User: The target is the FeS cluster biogenesis domain-containing protein from Paenibacillus.

Target sequence: MKIQVTPLAEKRLKERLGSQPGTFKLFYDTVDCGCDGINVLLILDKPDTGDLHVDAGDLPVVVGNQHEIFYEEQLKLDADANTSTFKLSSDSQLYGQNILVRDTRGLQEFESAPASACEVRTRS

Starting minibinder: SFRRKLRRIRRAYRIFLRKYLGQRRVVIRKARGRLSPGELADKLRYLFELYVEHFMRQVEKILN

This is the structural model for those sequences.
């Protein structure tokens, strides 16, 4: 699985990462999703157990073991010039047009607690 | 108005169907030689449930 990250997207994601260590994760989230899909980009302190590495150039990106089958082998990640959102697509389909980045560093224990919200059971 | 809310729901439903069917095709193609028929059915059910949950949350937001 490979993601071609555009120069603007790379710049924006590095800005969101900042100087603090972190790993991006492609994630399916029904609770706090972007406007037009269920794809979000999480920033984690470290990969979850069983997460799979994604070739995204210099960016540290993972995907959950159970979610990898949802993604094509060749993807493109682009940034919107005017918003803080991203577009994920392939040659054959659009995965999401207003993908949000959600930084969960320092909050990971909080979000892994069982909540009454209807979120996906596993991130991996 | 309620008619405007219905038009928004219909649009959200069409988008939901298009996205689910597109991703369903990807899952089926990638499952070849990897998943048994039972495992594939479970993944497609899981994918469908994710999209239904998202759609229902959009409906709730439209209706308040």
């Amino acid at each position: 699985m490979k993601i071609q990250v555009t120069p603007l997207a790379e710049k924006r994601l590095k800005e969101r990462l900042g100087s603090q260590p972190g790993t991006f994760k492609l994630f399916y989230d029904t609770v706090d999703c972007g406007c037009d899909g269920i794809n979000v980009l999480l920033i984690l302190d470290k990969p979850d157990t069983g997460d799979l590495h994604v070739d995204a150039g210099d960016l540290p990106v993972v995907v959950g073991n159970q979610h990898e089958i949802f993604y094509e082998e060749q993807l493109k990640l682009d940034a919107d010039a005017n918003t803080s959102t991203f577009k994920l697509s392939s040659d054959s389909q659009l995965y999401g047009q207003n993908i949000l980045v959600r930084d969960t560093r320092g909050l990971q224990e909080f979000e892994s607690a069982p909540a009454s919200a209807c979120e996906v059971r596993t991130r991996s | 108005s309620f008619r405007r809310k219905l038009r928004r729901i219909r649009r959200a439903y069409r988008i939901f169907l298009r996205k689910y069917l597109g991703q369903r095709r990807v899952v089926i193609r990638k499952a070849r030689g990897r998943l048994s028929p039972g495992e594939l059915a479970d993944k497609l059910r899981y994918l469908f449930e994710l999209y239904v949950e998202h759609f229902m949350r959009q409906v709730e937001k439209i209706l308040n």

Reply: All structures and binding outcomes here are computer predictions, not measurements.

User: What does E to D at position 53 of the binder do?

Reply: Computed binding stays about the same, so the starting design remains the parent. This second-helix residue hydrogen-bonds to and rests against target T30 either way, suggesting that the shorter acid still reaches.

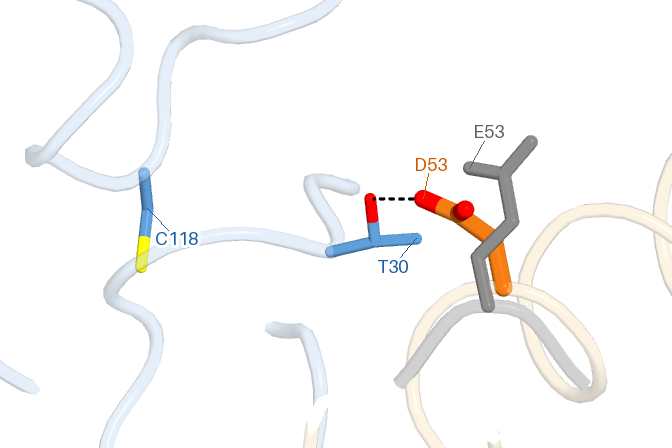
E to D at position 53 near target T30, with the old side chain gray, the new one orange and target residues blue. These views use one predicted model apiece and draw its polar contacts as dashes; the text goes by what most predictions agree on, which may be fewer bonds.

User: And R to N at position 57?

Reply: The variant ranks about level and is not kept. Arginine hydrogen-bonds to the target's T30 backbone and touches its V31, while asparagine makes no steady contact, so those contacts seem dispensable here.

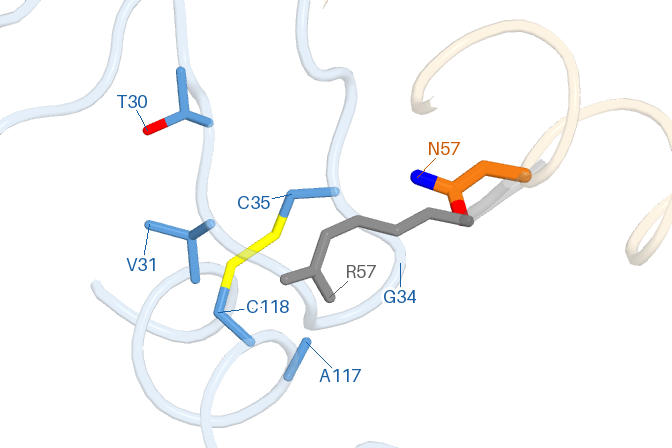
R to N at position 57, near target T30 and V31.

User: What about K to R at position 30 with E to Y at position 53?

Reply: Computed binding goes down. In the parent, first-helix K30 forms salt bridges with target E68 and E73 and bonds to the target backbone, while binder E53 bonds to target T30. The variant cannot be placed reliably, so neither substitution can be singled out.

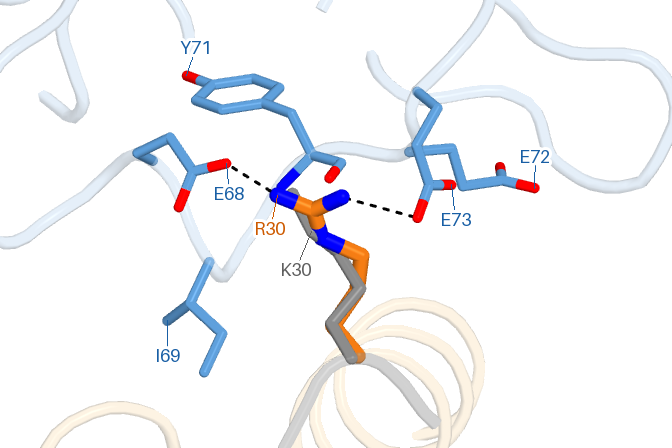
K to R at position 30, near target E68, Y71 and E73.

User: R to E at position 29 with R to K at position 34?

Reply: The modelled interaction gets weaker. Binder position 29 loses its salt bridge to target E72, and loop position 34 loses its bridge to target E68. Reversing a charge beside this acidic patch is plausibly costly, though the lysine may contribute too.

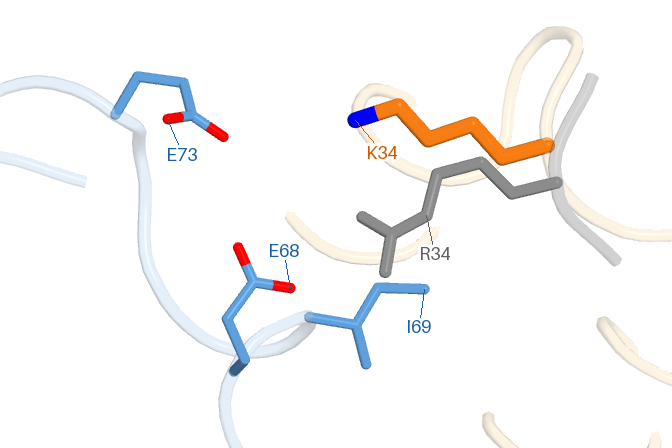
R to K at position 34, near target E68 and E73.

User: How about G to R at position 22, Q to M at position 23 and K to M at position 43?

Reply: The ranking hardly moves, and the parent stays. These positions give up hydrogen bonds to target Q93, Y28 and Q66, respectively. Both methionines settle against target F70, so nonpolar contact may offset the losses.

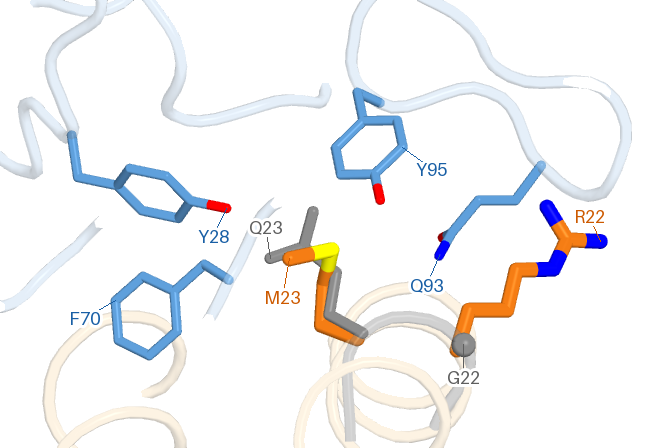
Q to M at position 23 and G to R at position 22, near target Y28, F70 and Q93.

User: R to Y at position 57?

Reply: Computed binding is essentially unchanged, so arginine stays. Tyrosine keeps the contact with target V31 and bonds to the target backbone at D32 instead of T30. The position appears tolerant.

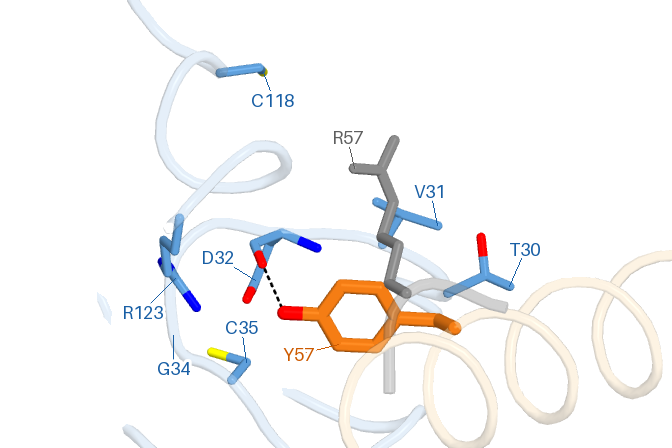
R to Y at position 57, near target T30, V31 and D32.

User: What happens with Y to H at position 51?

Reply: This variant ranks far better and becomes the parent. Both rings lie against target I38 from the second helix. Elsewhere, binder H54 gains contact with target D36, binder V26 meets target Y71, and binder R29 switches from target E72 to E73. The smaller ring may let the helices seat better, but its own contacts do not explain the gain.

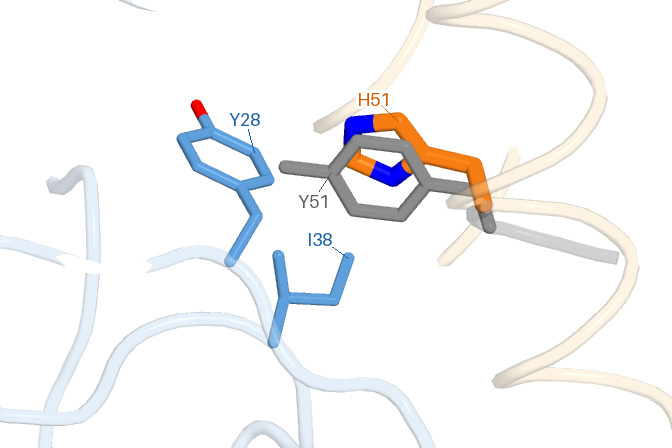
Y to H at position 51, near target Y28 and I38.

User: K to L at position 43?

Reply: Computed binding drops sharply. Leucine touches target I69 and F70 but cannot make lysine's hydrogen bond to the target's Q66 backbone, and both helices lose other contacts. Methionine also lacks that bond yet is tolerated in the earlier combination, so leucine's branched shape or the surrounding sequence may matter.

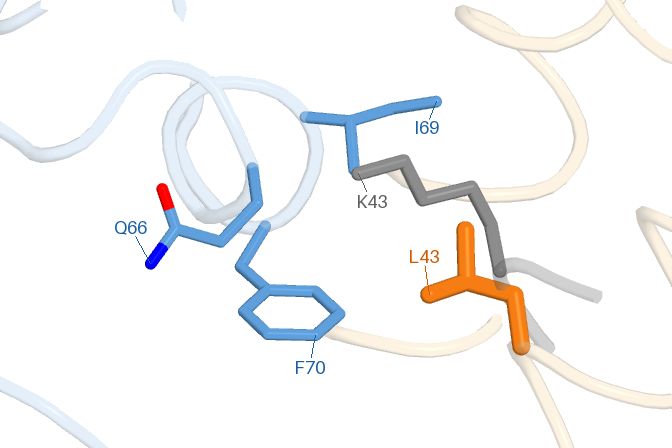
K to L at position 43, near target Q66, I69 and F70.

User: G to R at position 22, V to R at position 26 and H to N at position 54?

Reply: The modelled interaction gets much weaker, and the binder shifts. Position 22 loses its bond to target Q93, position 26 trades target Y71 and E72 for the Q93 to Y95 loop, and position 54 leaves the target's D36 to I38 stretch for T30. Any of these could contribute.

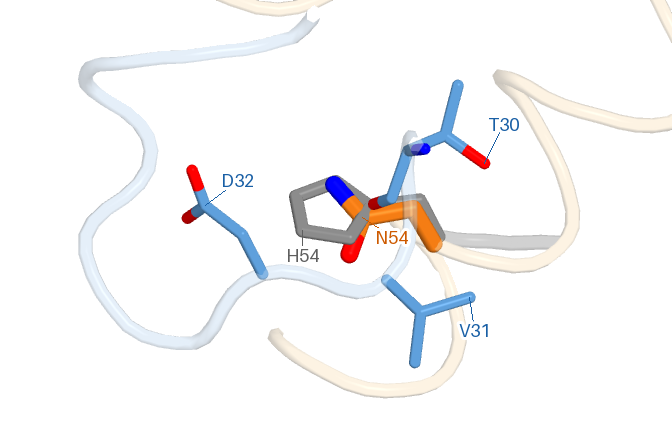
H to N at position 54, near target T30, V31 and D32, with the old binder overlaid on the new pose.

User: G to R at position 22, Q to M at position 23 and V to R at position 26?

Reply: This one ranks far worse. In the parent, these first-helix positions engage target Q93, Y28, Y95, Y71 and E72. The variant's placement is too uncertain to say what replaces those contacts.

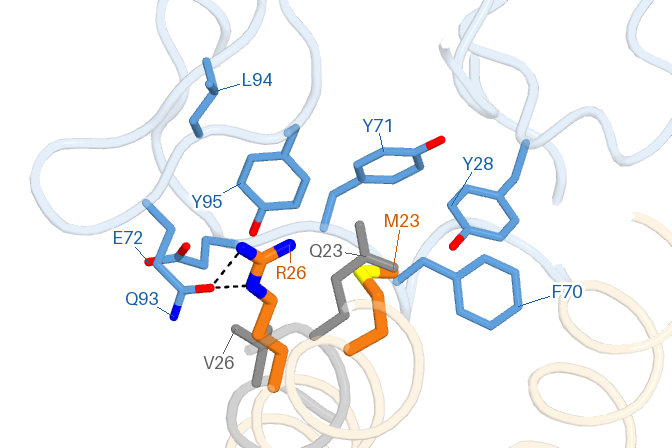
V to R at position 26 and Q to M at position 23, near target Y28, E72 and Y95.

User: What about Y to H at position 46, L to W at position 50 and H to T at position 54?

Reply: Computed binding falls. Binder H46 lacks tyrosine's bond to target H67, and binder T54 only grazes target D36 and G37, where histidine bonds to the backbone. The tryptophan keeps target Y28 and adds a bond to its neighbour D29, but the three effects cannot be separated.

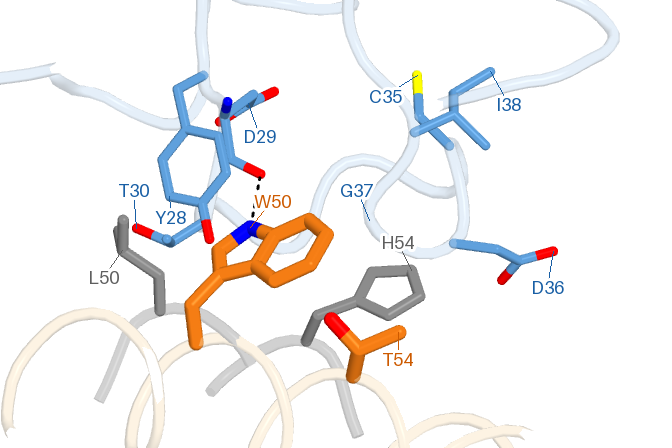
L to W at position 50 and H to T at position 54, near target Y28, D29 and G37.

User: I to R at position 15 with K to D at position 19?

Reply: The modelled interaction gets stronger, and both substitutions enter the parent. Position 19 gives up its salt bridge to target D36, which the new arginine just reaches, unlike isoleucine. Binder Q58 also gains a bond to that aspartate's backbone. Moving the positive charge one helical turn may suit this loop, though neither substitution is tested alone.

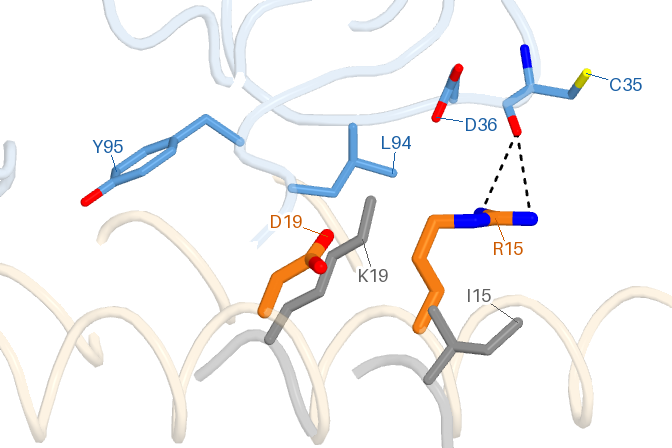
K to D at position 19 and I to R at position 15, near target D36 and L94.

User: And Q to M at position 23 by itself?

Reply: Computed binding goes down steeply. Methionine nestles among target Y28, F70 and Y95 but loses glutamine's hydrogen bond to Y28, while binder H54 and Q58 lose bonds to the target backbone. A polar side chain seems important in this parent, although the starting design tolerates methionine alongside two other substitutions.

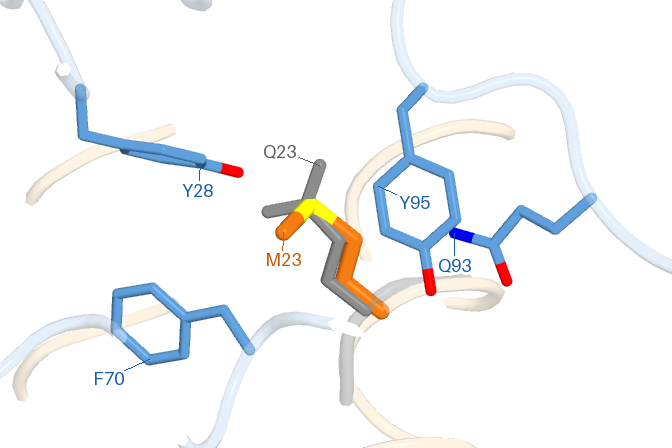
Q to M at position 23, near target Y28, F70 and Y95.

User: L to K at position 47 with N to Y at position 64?

Reply: The pair ranks far worse. Lysine keeps leucine's contact with target F70 and adds a bond to target Y28, while position 64 has no steady contact either way. Burying a charge among aromatic rings is the likelier cause, but it is not isolated.

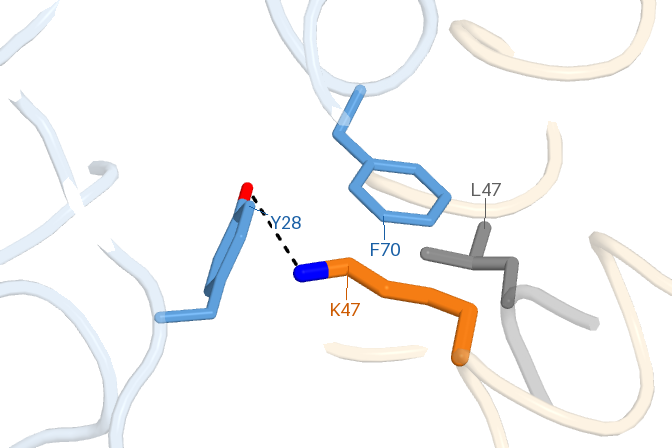
L to K at position 47, near target Y28 and F70.

User: K to R at position 61?

Reply: Computed binding holds steady, and the parent is unchanged. Near the second helix's end, lysine's bond to the target's C33 backbone gives way to a backbone bond and salt bridge with target D32, apparently an even trade.

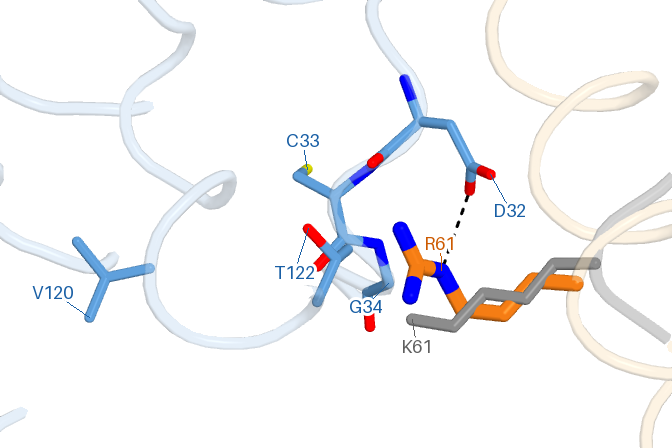
K to R at position 61, near target D32 and C33.

User: How about A to G at position 31, R to N at position 57 and K to R at position 61?

Reply: Computed binding goes up, making this the parent. Binder N57 bonds to the backbone of target T30, which arginine only brushes, and binder R61 pairs with target D32. Position 31 skims target I69 either way. The substitutions at 57 and 61 are each neutral alone, the former in the starting design, so the gain may come from glycine or the combination.

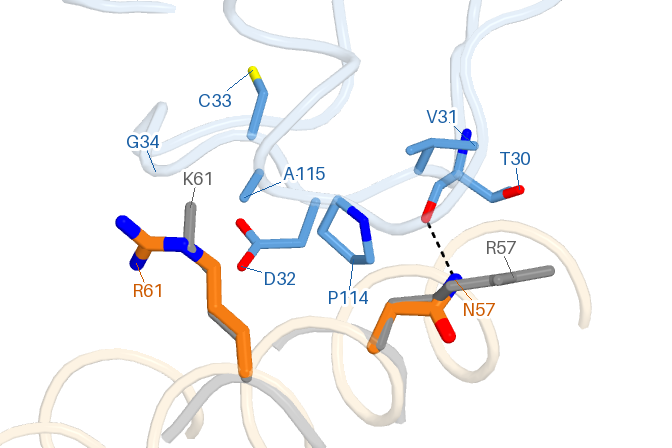
K to R at position 61 and R to N at position 57, near target T30 and D32.

User: G to R at position 22 by itself?

Reply: The modelled interaction weakens, so glycine stays. Arginine leans on target Q93, but glycine's backbone hydrogen bond to it disappears. A small residue may allow a closer approach in this parent, though one earlier combination tolerates arginine.

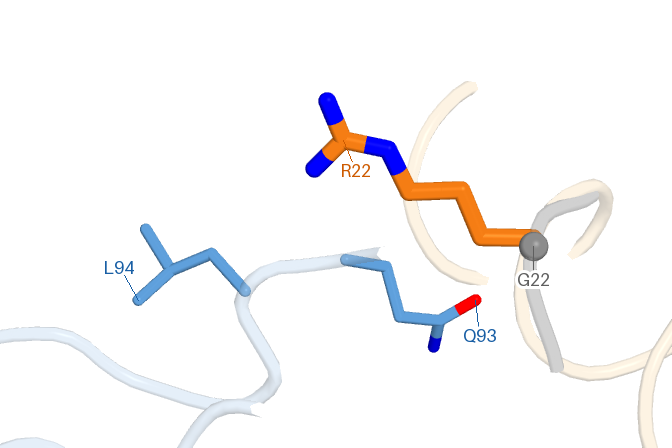
G to R at position 22, near target Q93 and L94.

User: Which design ranks best overall, and what does this target want?

Reply: The current parent does, ranking far better than the start. It carries R15, D19, G31, H51, N57 and R61.

Final sequence: SFRRKLRRIRRAYRRFLRDYLGQRRVVIRKGRGRLSPGELADKLRYLFELHVEHFMNQVERILN

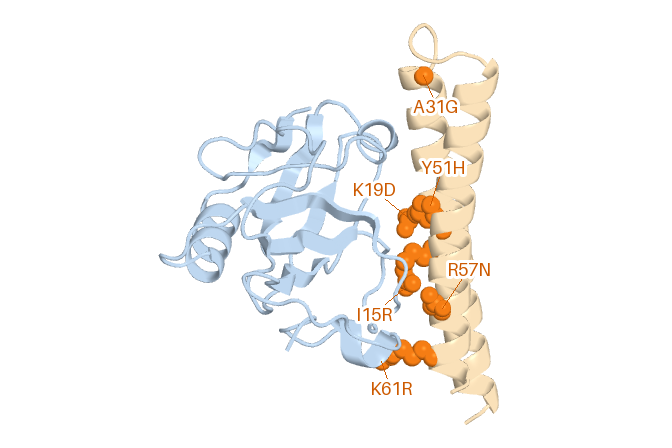
The final complex, with the target pale blue, the binder pale orange and side chains that differ from the start as orange spheres.

The predictions favor positive binder residues at 29, 30 and 34, facing the target's acidic E68, E72 and E73. Nonpolar V27, L47 and L50 and aromatic Y46 on the binder cover the patch around target F70. Around that patch, they favor glycine at 22, glutamine at 23 and lysine at 43, hydrogen-bonding to target Q93, Y28 and Q66.

Along the target's T30 to I38 loop, histidine rather than tyrosine at binder position 51 gives the clearest predicted gain, with binder H54 retained nearby. The binder's R15 with D19, and G31 with N57 and R61, are favored as sets. Positions 53, 57 and 61 tolerate the single substitutions tried.

In the improved parents, the predictions argue against arginine at 22, methionine at 23, leucine at 43 and probably a charge at 47. Added nonpolar contact does not reliably repay a lost hydrogen bond.